The target is adenine phosphoribosyltransferase from saccharomyceta: MSTSSHPPASKPDPTVNADASQRRLSSSDAAGSAELANLKVNLKSALRQFPDFPSKGILFEDILPIFADASLHQKLVRALELHVSKNYAQKPDVIVGLEARGFLFGPSLALALGAAFVPVRKQGKLPGPTETASYEKEYGQDFFQIQADAIKKGQRVIIVDDIIATGGSAGAAGDLVQRLGGELLGYLFILELDFLKGRDKLNAPVYTLLSGQESKME

The starting binder is a nanobody, numbered sequentially along its chain: EVQLVESGGGLVQAGGSLRLSCAASGFLSSNSLLYWYRQAPGKEREWVAAIFPGGKTLYADSVKGRFTISRDNSKNTVYLQMNSLKPEDTAVYYCNVLVYDSSYDAEHYWGQGTQVTVSS

Computed backbone of the complex, before any changes:
């Protein structure tokens, strides 16, 4: 969980682990950190790697084996749940998933966190009144949409997708969330294409579960 | 649609230099990955050089120290400066742009090529 302390000494809710309230910088934080570290090792080992794909100098990391194995898929959701519980002082009200691969785990993560799930889709795919944001791709623009009533003013939002690449689509989704009056807490990704520097386009905290934090730093 | 036009090829004597240009139609994002390939008569197309977003460059062993790839985003243009040319460098040179979409799918766009002939 975050490093926050309880401001007043209040009695714990009987449904809440009382050990957390009595152990500042507690062993439950250490246990959760150890569990997350183990989950990352397991998930990382399941990736397939394809050098020089799609072009020279790129290492493609294939995450699809994680979804093809029910145990690994559960571990992915658990790892993201642990990260959110540790690093966000306030729980999200809504998980926003980007079409299409954010839909692979966004709803499951939302259920684990007790949050709603709201999709962001390409233009023309959602019925009713929508808000639209554009973002640049290499040769032109693409458009993302969210239903205009999908997020209520003041709701706390985490945006998810499988991989951050250019950051354009994620940034557009952030704009949509904020335009609806949501409070954007941050972005979660499984992998990151570091050479595209997509995280630099985002104006909220960015977390990448596997590629950018364990393998690239010593 | 992306269209790429190479220019700057020609006939040059061994030891000489050429600068190839590849102009992209429309907007060329600073996030694009840019490549040069070449194909000699009777051979398969081979990779020559790449420039990544942020300026990282890569070169095939056969051209290291002699060729330099660069980009000018304001002109939507990628360049290949070729120095100390050898007859083995004779080939059609192709510009290639790798485009990622938001869902990390990638597409290649190719130019028509420009001929480089290095005489001994």
């Amino acid at each position: 969980m975050s490093t926050s302390s309880h401001p007043p000494a209040s009695k714990p809710d009987p449904t809440v682990n009382a050990d957390a309230s009595q152990r500042r910088l507690s062993s439950s934080d250490a246990a959760g950190s150890a569990e997350l570290a183990n989950l990352k090792v397991n998930l990382k080992s399941a990736l397939r790697q394809f050098p020089d794909f799609p072009s020279k100098g790129i290492l493609f990391e294939d995450i699809l084996p994680i979804f093809a194995d029910a145990s690994l898929h559960q571990k992915l959701v658990r790892a993201l749940e642990l990260h959110v519980s540790k690093n966000y002082a306030q729980k999200p009200d809504v998980i926003v998933g980007l079409e299409a691969r954010g839909f692979l785990f966004g709803p499951s993560l939302a259920l684990a966190l007790g949050a709603a799930f709201v999709p962001v889709r390409k233009q023309g795919k959602l019925p009713g009144p929508t808000e639209t944001a554009s973002y640049e791709k290499e040769y032109g623009q693409d458009f993302f949409q969210i239903q205009a009533d999908a997020i209520k003013k003041g709701q706390r939002v985490i945006i998810v997708d499988d991989i951050i690449a250019t950051g354009g689509s994620a940034g557009a989704a952030g704009d949509l969330v904020q335009r609806l009056g949501g409070e954007l807490l941050g972005y979660l990704f499984i992998l990151e294409l570091d050479f595209l520097k997509g995280r630099d386009k985002l104006n909220a905290p960015v977390y990448t579960l596997l590629s950018g934090q364990e393998s690239k730093m010593e | 649609e992306v269209q790429l036009v190479e220019s700057g090829g020609g006939l040059v004597q061994a030891g000489g230099s050429l600068r190839l240009s590849c102009a992209a139609s429309g907007f060329l994002s600073s996030n694009s990955l840019l490549y040069w390939y070449r194909q000699a008569p009777g051979k398969e197309r081979e990779w020559v050089a790449a420039i990544f977003p942020g300026g990282k460059t890569l070169y095939a062993d056969s051209v290291k120290g002699r060729f330099t790839i660069s980009r000018d985003n304001s002109k939507n243009t990628v360049y290949l400066q070729m120095n100390s040319l050898k007859p083995e460098d004779t080939a059609v040179y192709y510009c290639n742009v790798l485009v990622y979409d938001s869902s990390y799918d990638a597409e290649h766009y190719w130019g028509q090529g420009t001929q480089v002939t290095v005489s001994s």

All structures and binding changes here are computed predictions, not laboratory measurements.

## Variant 1: Leu98→Tyr

The Leu98→Tyr variant is predicted to bind more weakly than the template, the best design so far. In CDR3, Leu98 rests against the target's Pro54. Tyrosine keeps that contact and reaches Ile58, but the binder's Ser102 loses its packing against target Tyr135 and Ser169. The larger ring may shift the loop at a net cost.

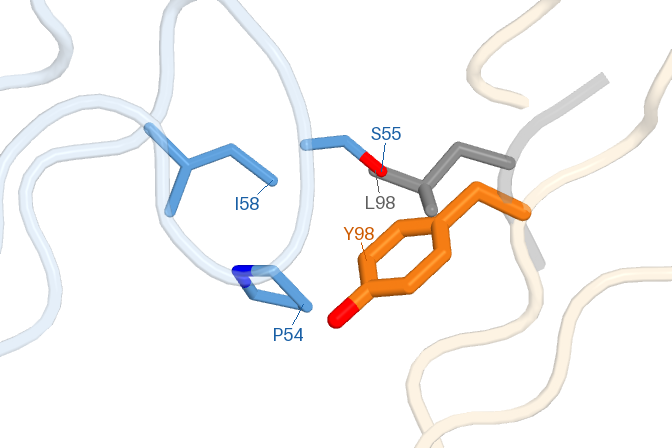
Leu98→Tyr, with the old side chain in gray, the new one in orange, and target Pro54, Ser55 and Ile58 in blue. Throughout, dashed lines are the polar contacts of just the one model drawn; a bond that most other predictions lack is treated as absent in the text.

## Variant 2: Tyr35→Trp and Leu58→Val

Together, Tyr35→Trp and Leu58→Val make the binder far inferior to the template in predicted binding. Tyr35, in CDR1, lies against target Ser55 and Lys56 and hydrogen-bonds to the Lys56 backbone, while CDR2's Leu58 only grazes target Gly57. The variant cannot be placed reliably on the target. Tryptophan may fit poorly, but neither edit is isolated.

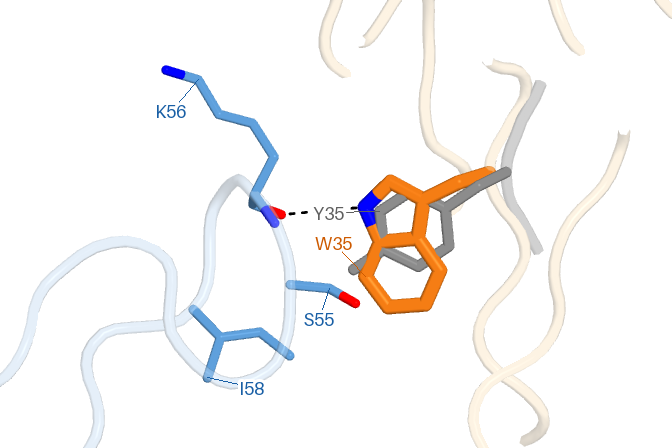
Tyr35→Trp beside target Ser55, Lys56 and Ile58.

## Variant 3: Leu28→Ile and Tyr35→Phe

Leu28→Ile with Tyr35→Phe is a probable impairment to binding. CDR1 position 28 brushes target Glu138 with either side chain. Phe35 still touches target Ser55 but loses both the packing and the hydrogen bond with Lys56, making the missing hydroxyl the likelier cause.

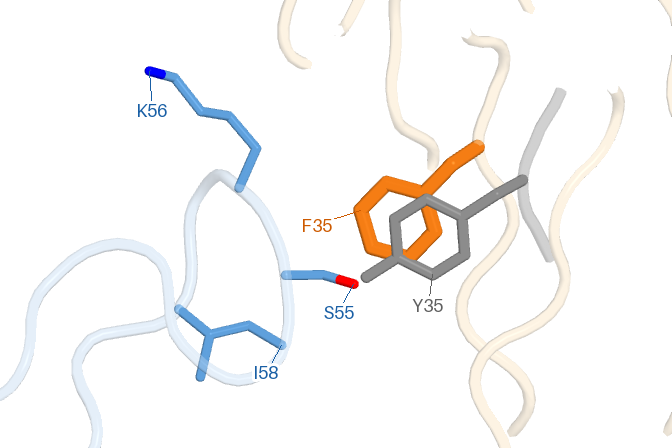
Tyr35→Phe beside target Ser55, Lys56 and Ile58.

## Variant 4: Leu33→Val and Tyr100→Phe

With Leu33→Val and Tyr100→Phe, predicted binding stays put. The shorter Val33 in CDR1 keeps target Phe195 but lets go of Ile58. Phe100 in CDR3 loses target Pro54 yet still covers Ile58, Leu193, Phe195 and Leu196, a hydrophobic patch that appears not to need the hydroxyl. The template is unchanged.

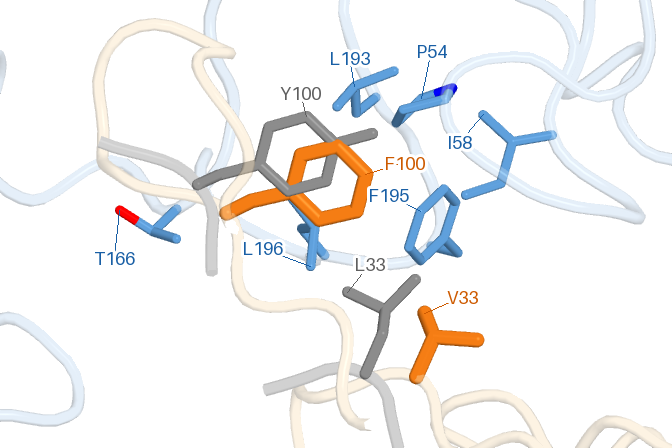
Tyr100→Phe and Leu33→Val among target Pro54, Ile58, Leu193, Phe195 and Leu196.

## Variant 5: Asn31→Ile

Asn31→Ile does essentially nothing to predicted binding. Asn31, in CDR1, skims target Glu138, Thr166, Leu196 and Lys201. Isoleucine settles against Thr166, while the binder's Tyr109 loses target Tyr139. The changes may cancel, and the edit is not kept.

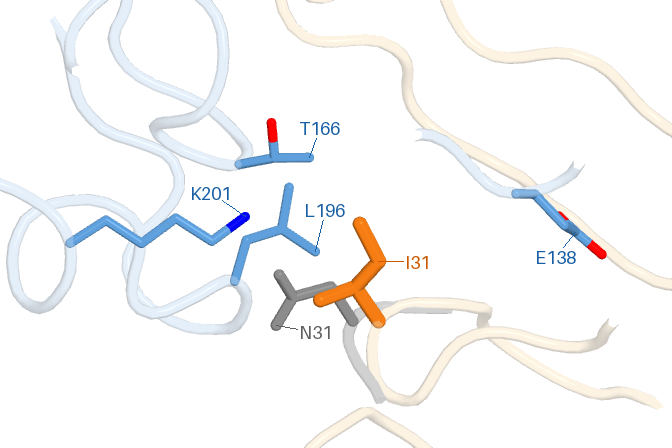
Asn31→Ile near target Glu138, Thr166, Leu196 and Lys201.

## Variant 6: Leu28→Ile and Tyr109→Ile

The variant with Leu28→Ile and Tyr109→Ile is expected to bind on par with the template, which stays. Neither isoleucine holds a lasting contact, so CDR3's Tyr109 packing against target Tyr139 seems dispensable. Tolerance of Ile28 here also points to Phe35 as the problem in variant 3.

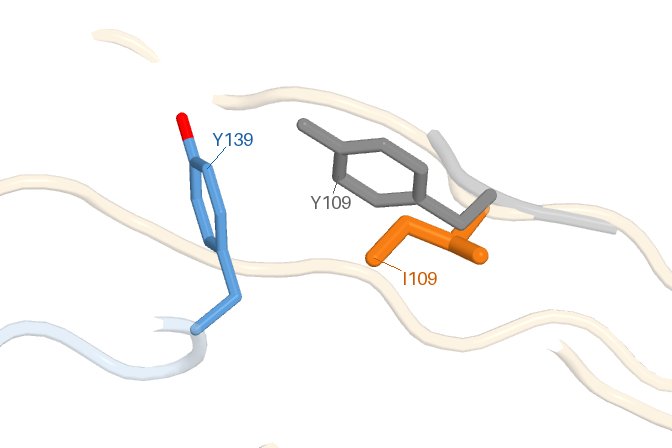
Tyr109→Ile beside target Tyr139.

## Variant 7: Tyr35→Lys

Tyr35→Lys presumably leaves the binder far inferior to the template. No dependable bound arrangement emerges. Lysine removes the ring and hydroxyl that meet target Ser55 and Lys56, and it would bring a positive charge near Lys56. Together with the tryptophan and phenylalanine results, this suggests the site wants tyrosine's particular shape and hydrogen bond.

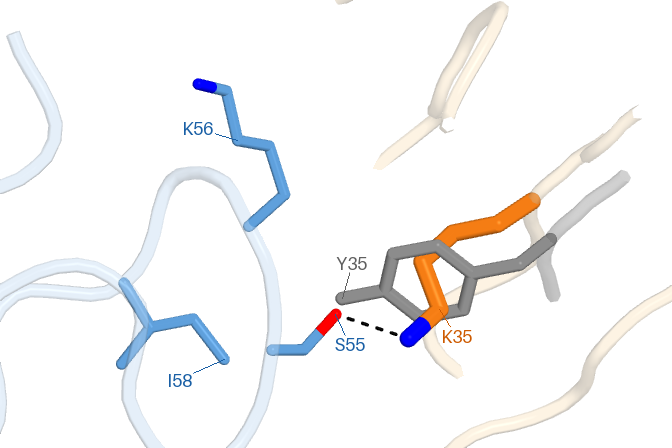
Tyr35→Lys beside target Ser55, Lys56 and Ile58.

## Variant 8: Phe27→Tyr and Tyr100→Phe

Phe27→Tyr with Tyr100→Phe is a probable wash for binding. CDR1 position 27 remains at the fringe, near target Glu138 and Tyr139. Phe100 preserves all of the tyrosine's packing, again suggesting that the ring is what matters. Neither edit is carried forward from this variant.

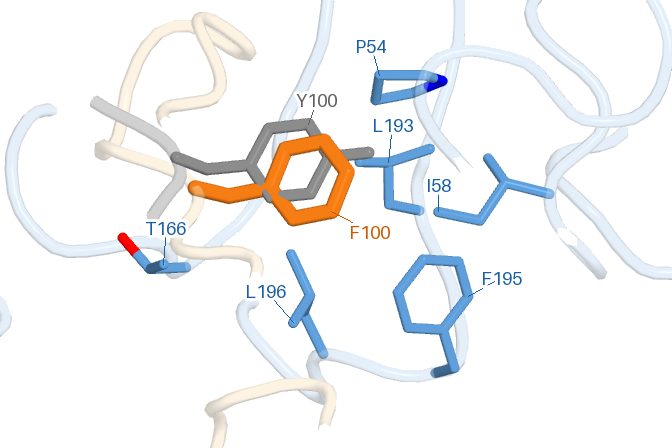
Tyr100→Phe among target Pro54, Ile58, Leu193, Phe195 and Leu196.

## Variant 9: Asp101→Glu and Ser103→Ala

With Asp101→Glu and Ser103→Ala, predicted binding goes up. In CDR3, Asp101 hardly reaches target Ala165, whereas the longer glutamate forms a salt bridge with target Lys137, despite nearing the like-charged Asp142. Ala103 trades a backbone hydrogen bond to target Arg101 for nonpolar contact with Ile163 and Leu193.

New hydrogen bonds also join binder Tyr37 to target Ser55, binder Ser102 to target Arg101, and binder Tyr104 to target Asp62. The loop seems better seated, though the credit cannot be divided. Both edits enter the template.

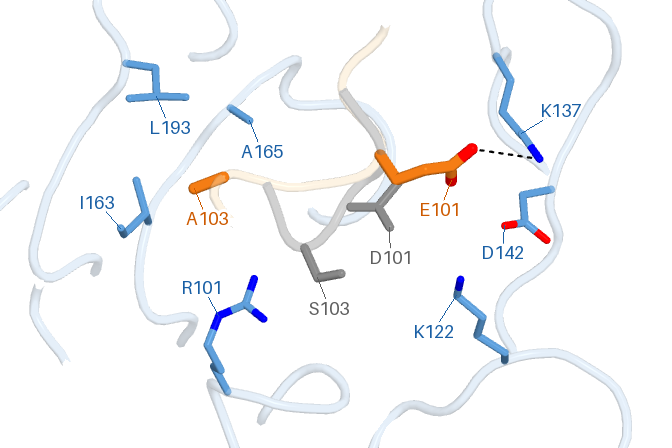
Asp101→Glu and Ser103→Ala near target Arg101, Lys137, Asp142, Ile163 and Leu193.

## Variant 10: Tyr100→Gly and Asp105→Gly

Tyr100→Gly and Asp105→Gly sharply reduce predicted binding relative to the new template. Gly100 makes a backbone hydrogen bond to target Glu138 but abandons Pro54, Leu193, Phe195 and Leu196. Asp105 has only a slight contact with target Arg101 to lose. The missing ring is the likelier cause, although two glycines may also loosen CDR3.

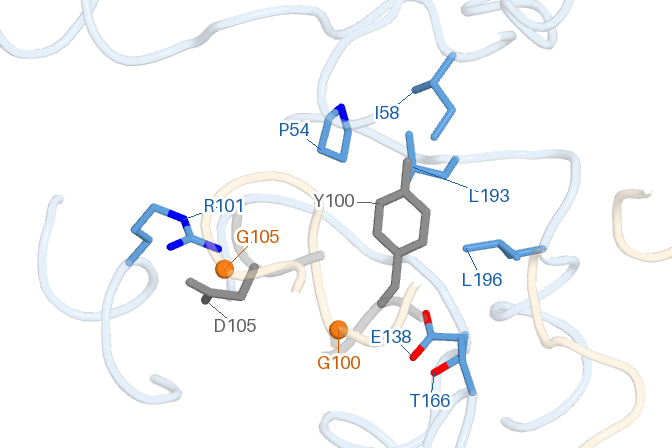
Tyr100→Gly and Asp105→Gly near target Pro54, Arg101, Glu138, Leu193 and Leu196.

## Variant 11: Leu33→Ile and Tyr104→Phe

The variant with Leu33→Ile and Tyr104→Phe is modelled as binding more weakly than the template. Ile33 retains target Ile58 and Phe195. In CDR3, Tyr104 nestles among target Phe60, Ile63, Leu64, Arg101 and Ile163, hydrogen-bonding to Asp62 and the Ile63 backbone. Phenylalanine loses both bonds and the two isoleucine contacts, so the hydroxyl plausibly anchors the ring.

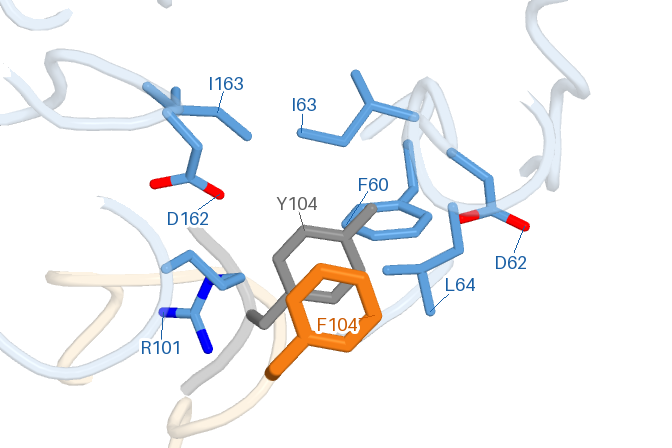
Tyr104→Phe among target Phe60, Asp62, Ile63, Leu64, Arg101 and Ile163.

## Variant 12: Ala106→Pro

Ala106→Pro presumably leaves binding level with the template, which stays. Either residue at this CDR3 position touches target Pro54. The binder's Glu101 moves away from both target Lys137 and Asp142 and hydrogen-bonds to Thr166, so its salt bridge appears replaceable.

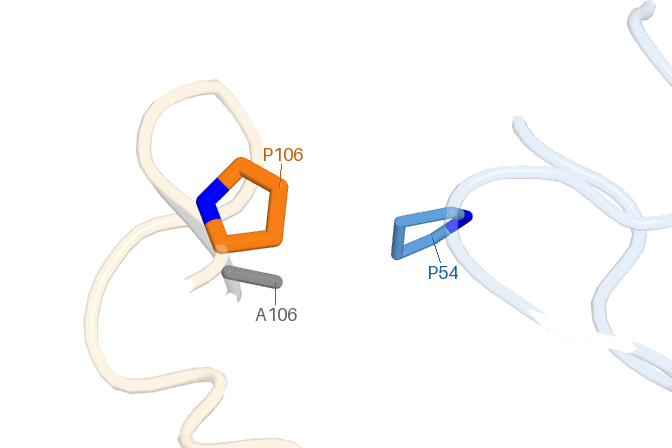
Ala106→Pro beside target Pro54.

## Variant 13: Ser29→Tyr and Tyr104→Pro

Ser29→Tyr with Tyr104→Pro probably impairs binding. Tyr29, in CDR1, gives up serine's faint contact with target Glu138 and finds no stable partner. Pro104 touches only target Phe53 and Phe60, forfeiting both hydrogen bonds and most of tyrosine's packing. As in variant 11, position 104 is the likelier source of the loss.

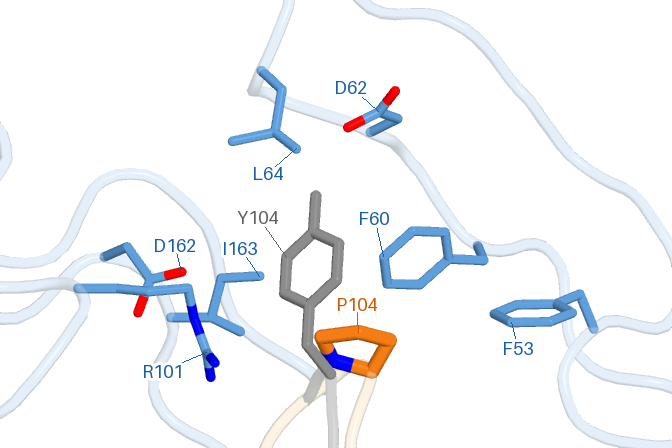
Tyr104→Pro near target Phe53, Phe60, Asp62, Leu64 and Ile163.

## Variant 14: Phe52→Arg and His108→Asn

With Phe52→Arg and His108→Asn, predicted binding goes down. Phe52, in CDR2, spans target Gly57, Ile58 and Phe195, but arginine retains only Phe195. CDR3's Asn108 keeps histidine's hydrogen bond to the target's Pro54 backbone and adds one to Ser55. The loss therefore more likely comes from placing a charge on a nonpolar surface.

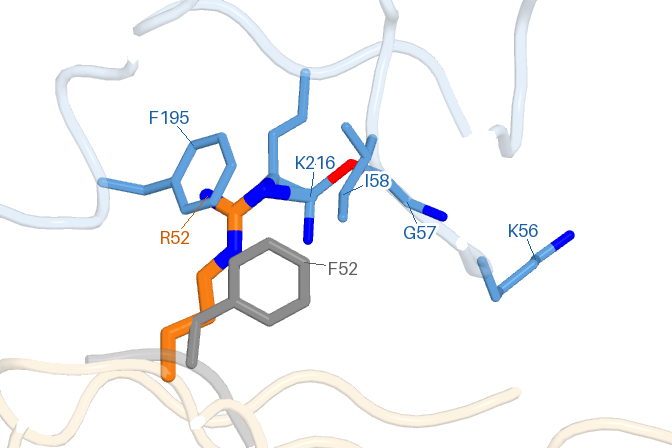
Phe52→Arg near target Gly57, Ile58 and Phe195.

## Variant 15: Tyr100→Phe and Ala106→Pro

Tyr100→Phe and Ala106→Pro together improve predicted binding. Phe100 adds target Ile58 to the template's contacts with Pro54, Leu193, Phe195 and Leu196, while Pro106 stays against Pro54. Proline alone makes no clear difference on this template, so phenylalanine seems to contribute. Yet the earlier Phe100 variants are neutral, so its benefit may depend on a stiffer or reseated loop. Both edits join the template.

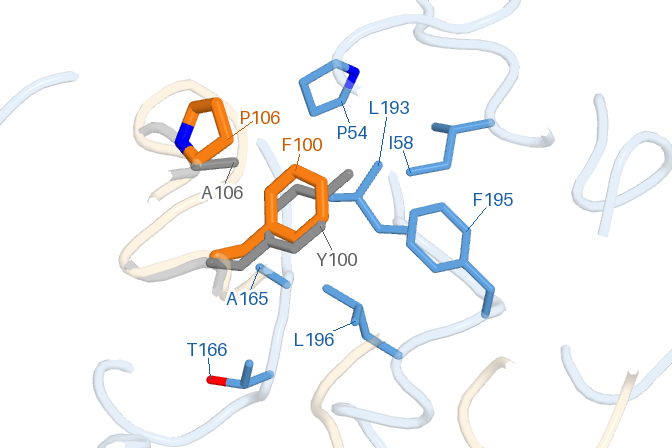
Tyr100→Phe and Ala106→Pro near target Pro54, Ile58, Leu193, Phe195 and Leu196.

## Variant 16: Glu107→Arg

The Glu107→Arg variant is predicted to bind more strongly than the template, and the edit is kept. Neither side chain at this CDR3 position holds a contact with the target, though the binder's Tyr104 gains packing against target Asp62. The contacts do not really explain the gain; an indirect effect of charge or loop shape is possible.

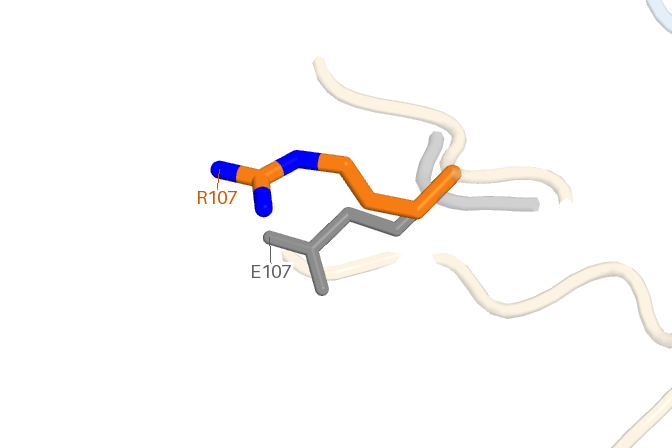
Close-up of Glu107→Arg, with no target residue near enough to be drawn.

## What the predictions favor

The best design carries Tyr100→Phe, Asp101→Glu, Ser103→Ala, Ala106→Pro and Glu107→Arg, and its predicted binding is far better than that of the start: EVQLVESGGGLVQAGGSLRLSCAASGFLSSNSLLYWYRQAPGKEREWVAAIFPGGKTLYADSVKGRFTISRDNSKNTVYLQMNSLKPEDTAVYYCNVLVFESAYDPRHYWGQGTQVTVSS

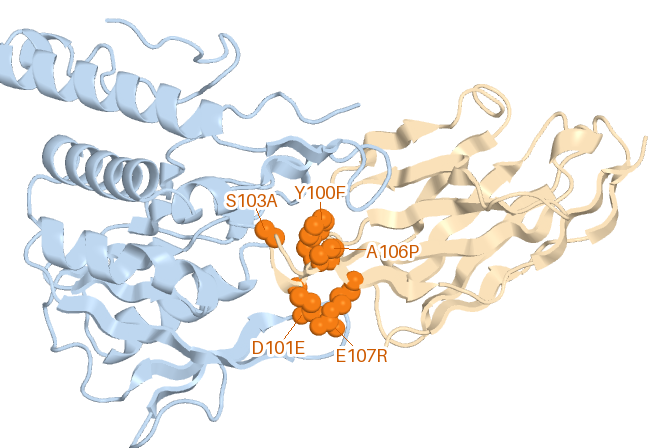
The final complex, with the target in pale blue, the binder in pale orange and the changed side chains as orange spheres.

The predictions favor tyrosine at binder positions 35 and 104, where the ring packs and the hydroxyl can find a partner: the target's Lys56 backbone for Tyr35, and Asp62 and the Ile63 backbone for Tyr104. The target's hydrophobic patch of Ile58, Leu193, Phe195 and Leu196 calls for nonpolar cover, supplied by binder Phe100 with help from Phe52 and Leu33.

Elsewhere in CDR3, the favored combination has a small Ala103 against target Ile163 and Leu193, Leu98 and Pro106 against target Pro54, and Glu101 and Arg107, although neither holds a salt bridge to the target in the final model. Binder positions 27, 28, 31 and 109 appear tolerant of the edits tried.

The predictions argue against replacing Tyr35 or Tyr104, even with phenylalanine, and against a bulky ring at 98. They also disfavor the variants that strip the ring from 100 or put a charge at 52.